Design review of a minibinder against a Bacteroidota N-acetyltransferase

The target is an N-acetyltransferase from Bacteroidota, or possibly one domain of it: MNIKVTDEVDHKSYDRVVELLVEFNNSQTEKNADEINKPIEIIVRDDKGEIIGGLYGRSIWGTLEIKTFVVKAQNRNKGIGKKIILEAEKEAKKRNCRFISLDTFSFQAPKFYEKLGFEKVGTETDFPKGFDKYYYRKNI

The starting binder has 82 residues: SYADKIREALENRESGDHGIQVGEDYLALRANDRNFPLKNEEDLEEAIEVLEEFAETDEEEREQFLEQIKFLKIQLEEARSR

This is the structural model for those sequences.
């Protein structure tokens, strides 16, 4: 047995490890139609074509997971962030998801998501130190 | 001033839509659709000043403002120690 720890990811080793996981999962369960991993991209552009906001995530096992969500300043537009989240919710419905989910830090904007109907379903305390990481989910 | 611009953005925000954005080399205060990079001690001091004003007057979102102030004060302390 040889254990090797590195701080750089070898692509071939990564692919092989993922392959082993897939082989293991297939041996433990029958195929599941709800296992489709489908990406989502939402891009907002200004009149000059520049990206001023966006969202990335994926739907998997009936949940649309928001992984990246950002809004860049545009002084005259209000509510771009809300519009992006609402479009993600519409896409989740189109995909027949049961849930839409995200995480955010206590110093970011947790009340923003709560006002959009998300409920806190988990907390990582003291991460980062002195703050919390909240996990939110909304029923679709 | 930067503080004046931040104050204007927060005054016109949708309820709850404000927070700190952090990346590898990125720190900003967001208010609605507007981002205010906080690149130095002066930026941090001005942002904290405005957030404290809102924490005193906005009871509904006070806890959210206080979390943001707490985070920025840590960043300011680190900046001052360099």
């Amino acid at each position: 047995m040889n254990i090797k720890v590195t701080d750089e990811v070898d692509h071939k080793s990564y692919d092989r490890v993922v392959e082993l996981l897939v082989e293991f999962n297939n041996s433990q369960t029958e195929k599941n139609a709800d296992e489709i991993n489908k990406p989502i991209e939402i891009i907002v552009r200004d009149d000059k074509g520049e990206i001023i906001g966006g969202l990335y995530g994926r739907s998997i096992w009936g949940t649309l997971e928001i992984k990246t969500f950002v809004v860049k300043a545009q002084n005259r537009n209000k509510g771009i962030g809300k519009k992006i989240i609402l479009e993600a919710e519409k896409e989740a419905k189109k995909r027949n998801c049961r849930f839409i989910s995200l995480d955010t830090f206590s110093f970011q904007a947790p009340k923003f998501y709560e006002k959009l109907g998300f409920e806190k379903v988990g907390t990582e305390t003291d991460f980062p130190k002195g703050f919390d990481k909240y996990y939110y989910r909304k029923n679709i | 001033s930067y503080a004046d611009k931040i104050r204007e953005a927060l005054e016109n925000r949708e309820s709850g839509d404000h927070g700190i954005q952090v990346g590898e080399d990125y720190l900003a205060l967001r208010a609605n659709d507007r981002n205010f990079p906080l690149k130095n001690e002066e930026d941090l001091e001005e942002a904290i000043e405005v957030l404290e004003e809102f924490a005193e007057t906005d009871e509904e979102e006070r806890e959210q403002f206080l979390e943001q102030i707490k985070f920025l004060k840590i960043q300011l302390e680190e900046a001052r120690s360099r």

All structures and effects on binding described here are computed predictions, presumably reasonable but never measured.

The first design carries Asp33→Leu and Glu67→Asp. The binder's Asp33, in a loop, hydrogen-bonds to the target backbone from Lys78 to Ile80, and its Glu67, in helix 3, bonds to target Ser106. Of the two, the starting baseline and this variant, the better predicted binder is the baseline, by far. The variant cannot be placed reliably on the target. Leucine lacks the carboxylate for those backbone bonds and the shorter Asp67 may not reach the serine, so either could be responsible.

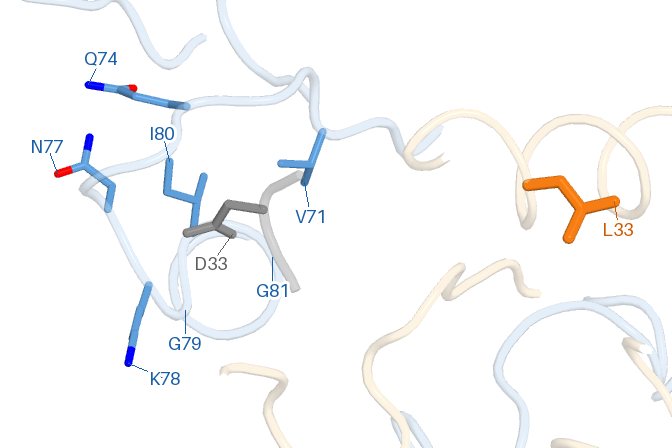
Asp33→Leu overlaid on the baseline pose near target Val71 and Lys78 to Gly81, with the old side chain gray, the new one orange and target residues blue. Dashes in these pictures mark polar contacts in a single prediction; the description keeps to bonds found in a majority of the models.

Asp17→Tyr and Asn32→Asp alter binder loops, where Asp17 rests on target Phe112 and Asn32 grazes target Asn77 and Lys78. Under these mutations, predicted affinity moves downward. No dependable binding geometry emerges, leaving it unclear whether the added bulk or the relocated charge is responsible.

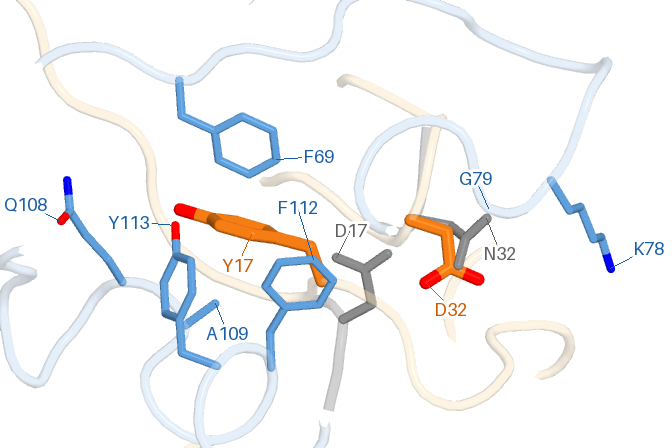
Asp17→Tyr and Asn32→Asp, with target residues including Lys78, Gly79 and Phe112.

The next design combines Tyr2→Arg, at a helix 1 position with no stable target contact, and Val22→Met, in strand 1 against target Phe107. The bottom line is improved predicted binding, and both mutations enter the baseline. Met22 still lies against that ring, and Arg2 makes no lasting contact. The longer, flexible methionine may fit the ring better, but the contacts do not establish which mutation helps.

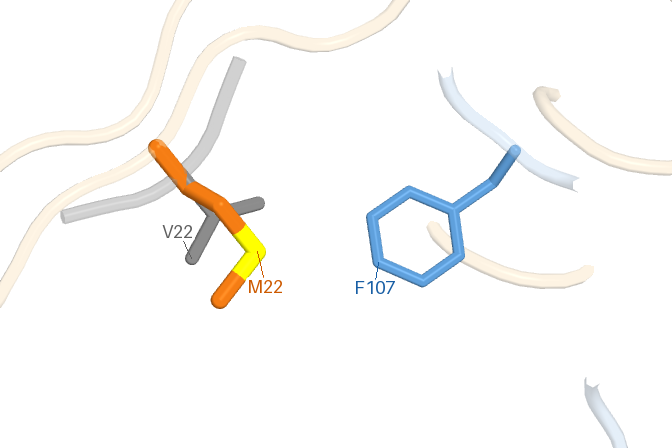
Val22→Met beside target Phe107.

Glu61→Asp, Gln64→Asn and Phe71→Tyr come together. The loop residue Glu61 only brushes target Lys111. In helix 3, Gln64 lies along target Ala109 to Lys111 and bonds to that lysine's backbone, while Phe71 contacts target Phe107 and Phe131. Between baseline and variant, the better predicted binder is the variant, which becomes the baseline. Asp61 forms a salt bridge with target Lys111, Asn64 largely withdraws, and Tyr71 keeps both aromatic partners. The binder's Glu60 backbone also bonds to target Lys111, and its Arg30 and Glu67 reach target Val71 and Phe107, respectively. These gains plausibly outweigh the lost glutamine contacts, though no single mutation can be credited.

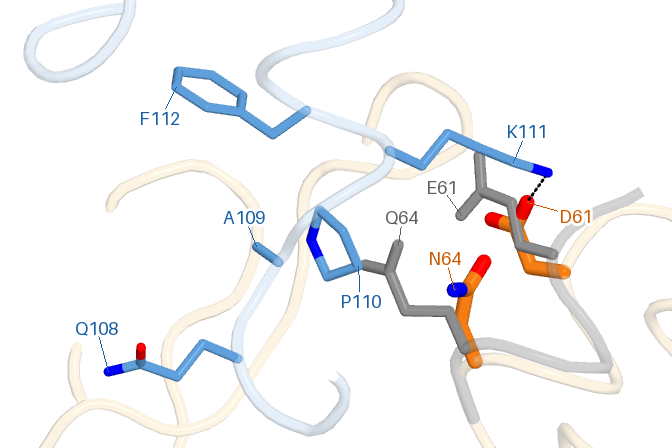
Gln64→Asn and Glu61→Asp beside target Gln108 to Phe112.

Ala31→Val, in strand 2, and Val50→Ile, in helix 2, enlarge binder residues that have no consistent target contact. Under this pair, modelled affinity hardly moves, and the baseline stays. Neither new side chain engages the target. Elsewhere, a backbone bond gained from binder Ser15 to target Lys115 may offset the contacts that binder Arg30 and Asn35 lose with target Val71.

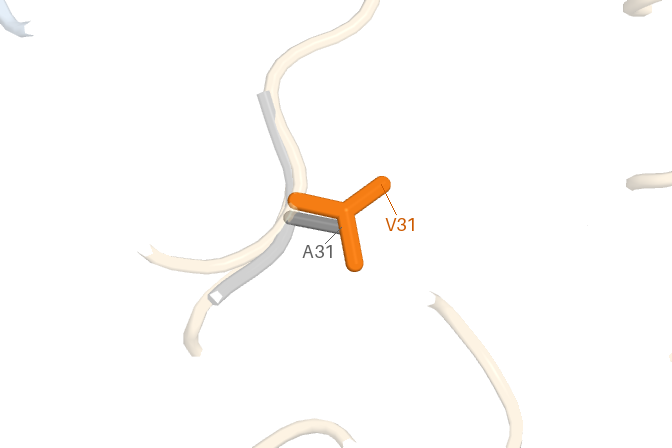
Ala31→Val, with no target residue near enough to draw.

Another design carries Asn12→Tyr, His18→Asp and Ile20→Arg. Asn12 skims target Arg76, and His18 skims target Gln108 and Ala109. Ile20, in strand 1, packs against target Phe107 and pairs with it backbone to backbone. The bottom line is much poorer predicted binding, with no credible docked arrangement. A charged arginine replacing a hydrophobic partner of that ring is a likely cause, although the other mutations may contribute.

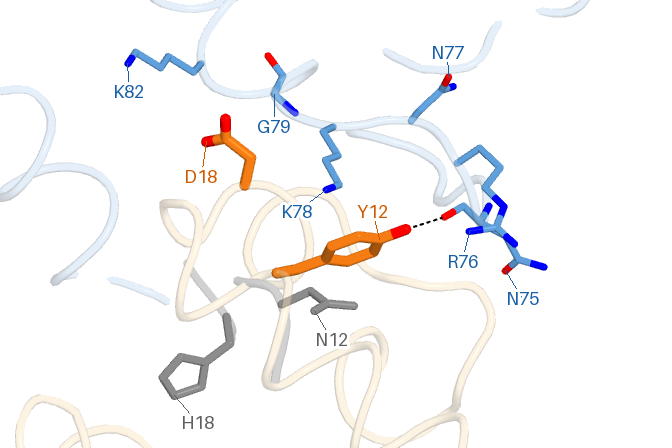
Asn12→Tyr and His18→Asp, with target Asn75 to Gly79 and Lys82.

Asp17→Gly and Asp33→Val replace loop aspartates of the binder. Asp17 leans on target Phe112, while Asp33 in this baseline bonds to the backbone of target Gly79, Ile80 and Gly81. Of the two designs, the baseline is expected to bind far better. The variant finds no settled position. Those target residues lead into a helix, where exposed backbone NH groups typically welcome a carboxylate, so valine probably removes an anchor. Glycine may also loosen its loop.

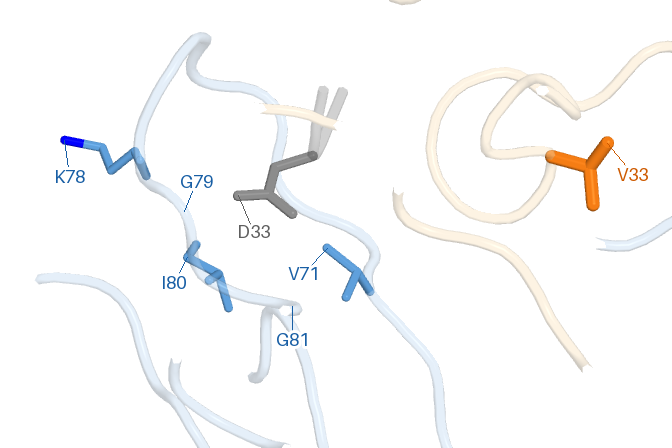
Asp33→Val overlaid on the baseline pose, with target Val71 and Lys78 to Gly81.

Asp33→Pro changes the same backbone-binding residue, now alongside Lys70→Gln. The binder's Lys70, in helix 3, bonds to the backbone of target Gly130 and lies against target Phe131. Under these mutations, computed affinity moves sharply downward, and the binder's placement becomes uncertain. Proline cannot reproduce the aspartate's hydrogen bonds, and glutamine lacks lysine's reach and charge, so both sites may suffer.

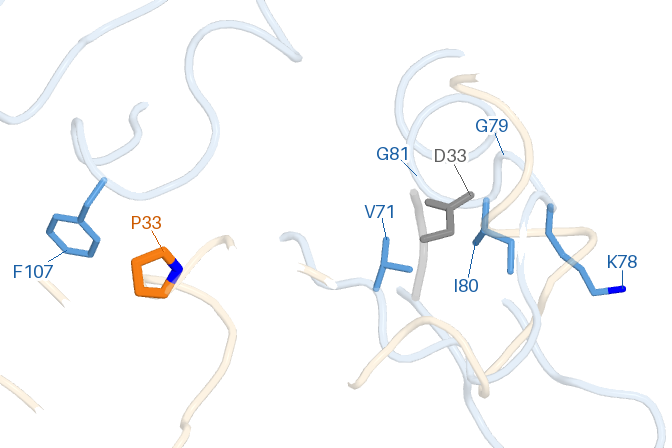
Asp33→Pro overlaid on the baseline pose, with target residues including Val71 and Gly79 to Gly81.

Gly16→Val and Ile20→Met follow. The binder's Gly16 sits in a loop in glancing contact with target Ala109, Lys111 and Phe112, and its Ile20 is the strand partner of target Phe107. The bottom line is far poorer modelled binding, without a well-defined complex. Valine may crowd the loop or restrict its shape, while methionine, though hydrophobic, lacks the β-branching that favors a strand.

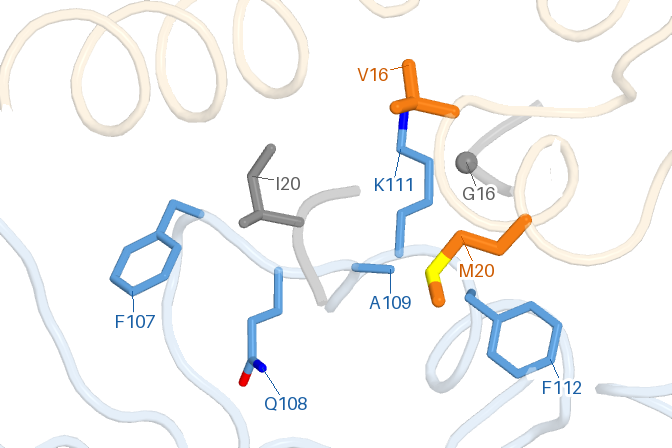
Ile20→Met and Gly16→Val overlaid on the baseline pose, with target residues including Phe107, Ala109 and Phe112.

Asn12→Asp and His18→Tyr, at binder positions that only graze the target, are joined by Lys70→Ser, at the contact with target Gly130 and Phe131. Of baseline and variant, the stronger predicted binder is the baseline, by a wide margin. The variant's contacts cannot be read reliably. Serine is probably too short to take over from lysine, but its effect is not isolated.

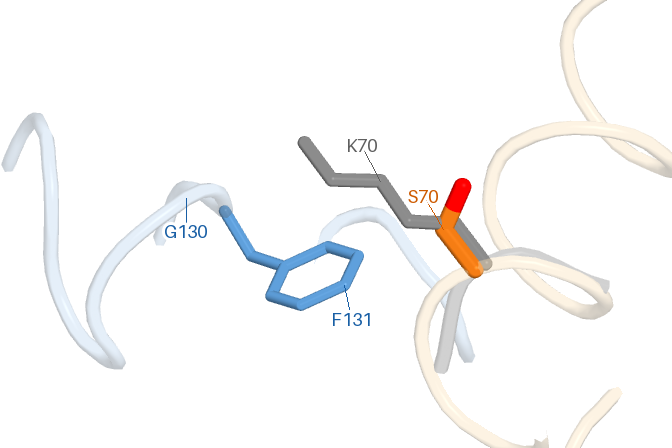
Lys70→Ser beside target Gly130 and Phe131.

The next mutations are Ser15→Asp, His18→Phe and Asp33→Gly. Ser15 lightly touches target Lys111 and Lys115, His18 brushes target Gln108 and Ala109, and Asp33 holds the target backbone at Gly79 to Gly81. Under this set, predicted affinity falls steeply, and no trustworthy pose remains. Glycine adds no bulk, so the missing carboxylate is a better common explanation than crowding for the designs altered at position 33.

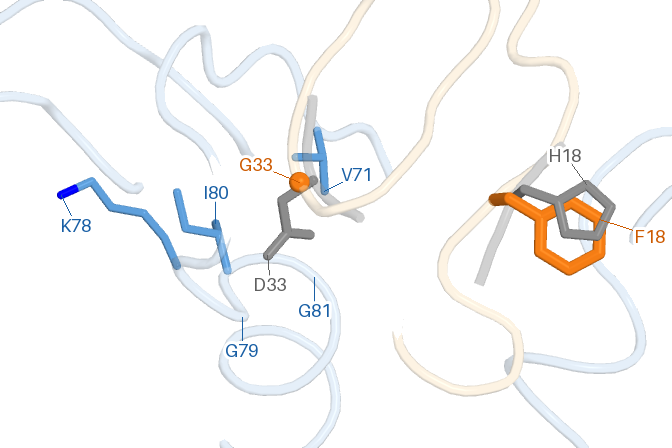
Asp33→Gly and His18→Phe overlaid on the baseline pose, with target Val71 and Lys78 to Gly81.

Ala31→Val returns, paired with Lys39→Glu in a binder loop. Neither original residue keeps contact with the target. The bottom line is improved computed binding, and both mutations join the baseline. The new residues make no stable contact either, and binder Arg30 loses its packing against target Val71, so the contacts do not explain the gain. The earlier neutral design with Val31 hints at a role for Glu39, but it also carried Ile50.

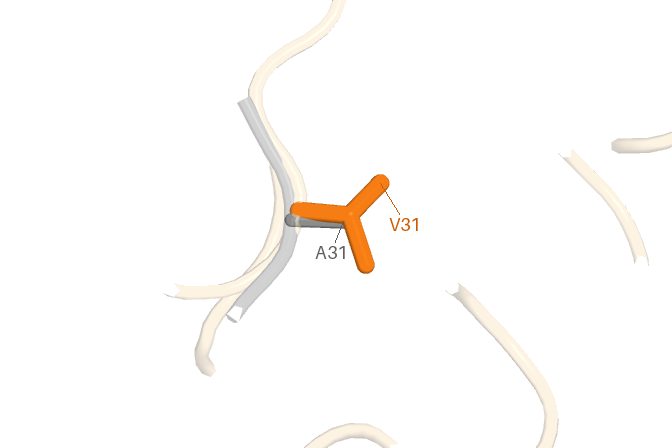
Ala31→Val, with no target residue within drawing distance.

Tyr26→Phe, Asp61→Ser and Tyr71→Leu are made on this baseline. Tyr26 grazes target Lys72, Asp61 pairs with target Lys111, and Tyr71 sits against target Phe107 and Phe131. Of the two designs, the baseline is by far the better predicted binder. The variant has no convincing bound position. Losing the salt bridge, the aromatic ring at position 71, or both could account for this.

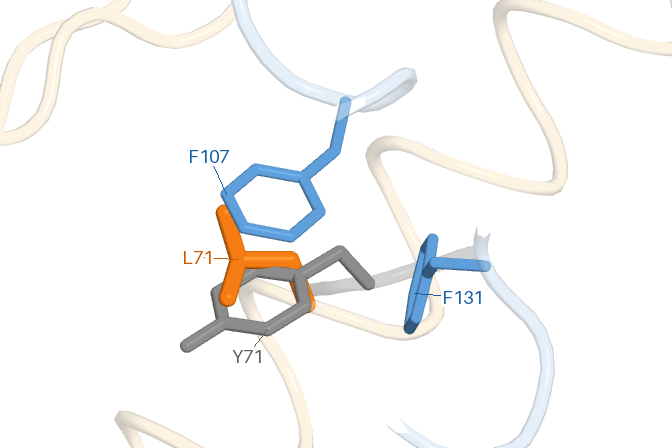
Tyr71→Leu beside target Phe107 and Phe131.

Asp61→Gln with Tyr71→Leu alters the same salt bridge and aromatic contact while leaving binder Tyr26 intact. Under this pair, expected affinity moves far downward, again without a reliable pose, so the mutation at position 26 is not needed for such a loss. Earlier baselines dock without the salt bridge, which makes the leucine the stronger suspect.

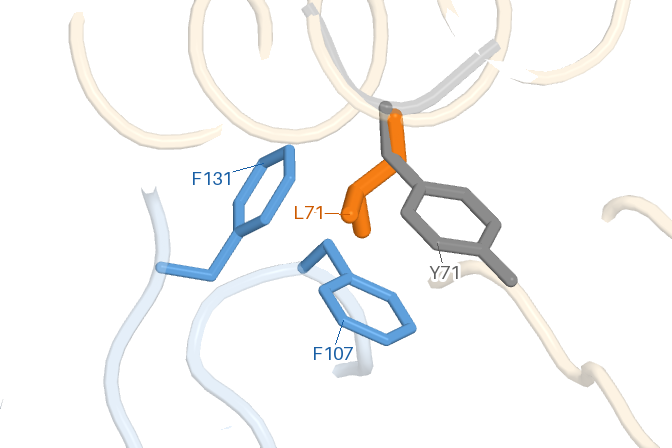
Tyr71→Leu overlaid on the baseline pose, with target Phe107 and Phe131.

Gly19→Ala, Glu60→Leu and Gln68→Phe form the next design. Gly19 skims target Phe107 to Ala109, and the Glu60 backbone bonds to target Lys111. Gln68, in helix 3, lies against target Phe107 and bonds to the backbone of target Gln108. The bottom line is much poorer predicted binding, with the complex left unresolved. Phenylalanine cannot supply glutamine's hydrogen bond, and extra bulk at binder position 19 or 68 may obstruct the close approach to this target loop.

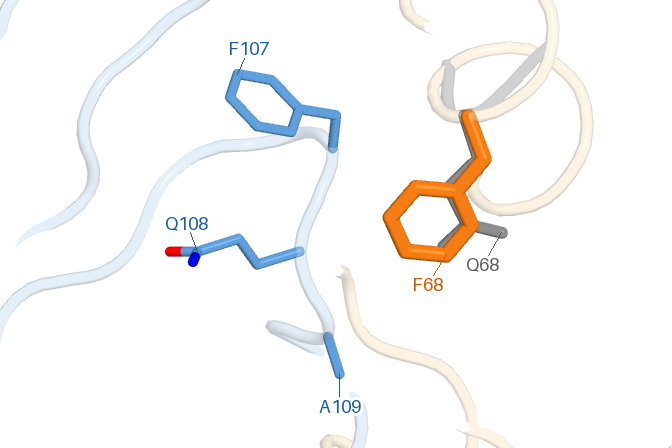
Gln68→Phe overlaid on the baseline pose, with target Phe107, Gln108 and Ala109.

Ser15→Ala comes with Lys70→Leu. In this baseline, the Ser15 backbone bonds to target Lys115, while Lys70 bonds to target Gly130 and rests on target Phe131. Of the two designs, the baseline is predicted to bind far better. Leu70 still meets the ring but makes no hydrogen bond, Ala15 only brushes target Lys115, and binder Glu67 loses contact with target Phe131. Hydrophobic contact alone seems insufficient at position 70, though the alanine may share the blame.

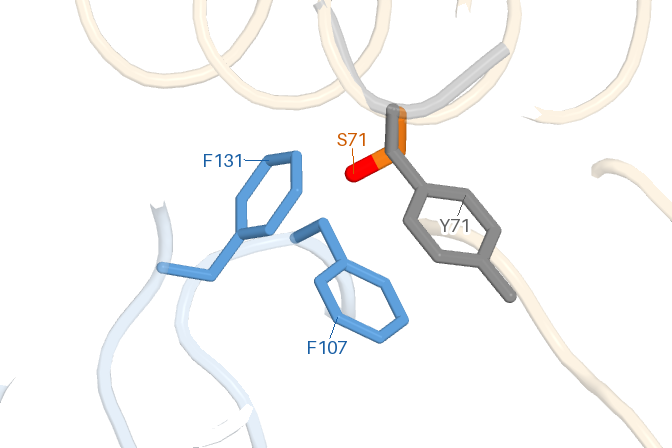
Tyr71→Ser overlaid on the baseline pose, with target Phe107 and Phe131.



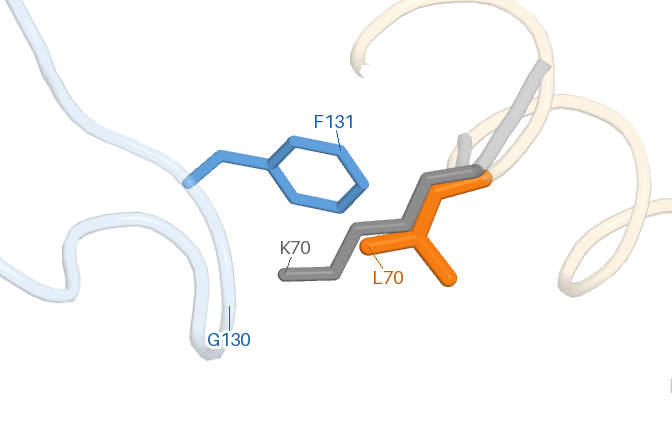
Lys70→Leu beside target Gly130 and Phe131.

A design that precedes the Ser15→Ala and Lys70→Leu pair, on the same baseline, carries Arg30→Lys and Tyr71→Ser. Arg30 only skims target Val71, Ala109 and Phe112, whereas Tyr71 presses against target Phe107 and Phe131. Under these mutations, modelled affinity drops sharply, and the binder has no assured placement. Lysine preserves the charge, so the missing ring is the likelier cause, consistent with the leucine variants at position 71.

Met22→Ile and Gln68→Val both change neighbors of target Phe107. In the baseline, Met22 also reaches target Phe105, and Gln68 bonds to the backbone of target Gln108. The bottom line is far poorer expected binding, with no dependable geometry. Valine cannot make that bond and is less suited to a helix, while isoleucine may lack methionine's reach.

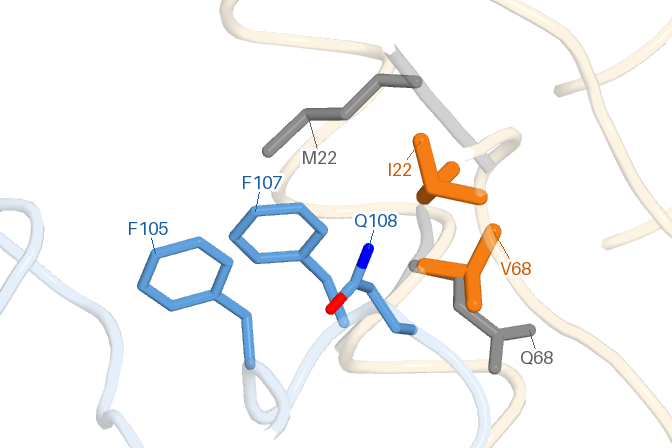
Met22→Ile and Gln68→Val overlaid on the baseline pose, with target Phe105, Phe107 and Gln108.

The best design overall carries Tyr2→Arg, Val22→Met, Ala31→Val, Lys39→Glu, Glu61→Asp, Gln64→Asn and Phe71→Tyr. It is predicted to bind far better than the start, with a confidently modelled interface. Its sequence is: SRADKIREALENRESGDHGIQMGEDYLALRVNDRNFPLENEEDLEEAIEVLEEFAETDEEDRENFLEQIKYLKIQLEEARSR

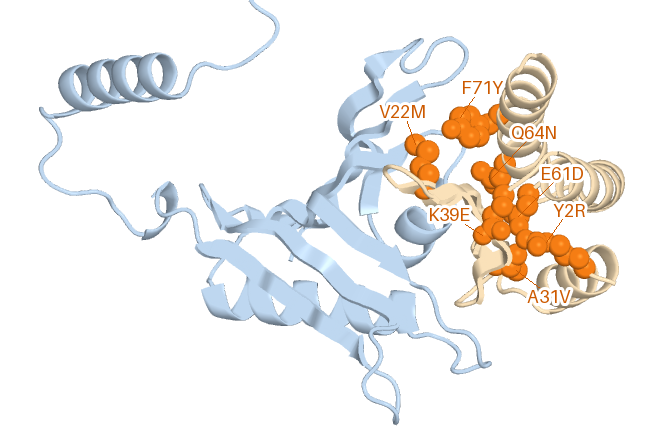
The final complex, with the target pale blue, the binder pale orange and side chains that differ from the start as orange spheres.

The predictions favor a binder that covers target Phe105, Phe107 and Phe131 with hydrophobic and aromatic side chains. On the binder, that means isoleucine at position 20 with its backbone paired to target Phe107, a hydrophobic residue such as methionine at 22, and tyrosine or phenylalanine at 71, supported by Ile74. Around this patch they favor specific polar contacts: binder Asp33 to the target backbone at Gly79 to Gly81, Gln68 to the backbone of target Gln108, Lys70 to the backbone of target Gly130, and Glu67 to target Ser106. A salt bridge from binder Asp61 to target Lys111 accompanies one of the predicted gains.

The predictions disfavor designs that remove the binder's carboxylate at 33, replace Ile20, put a nonpolar residue at 68, trade away Lys70 or drop the ring at 71. Because every design changes several residues at once, these preferences are inferences, best supported where different replacements point the same way.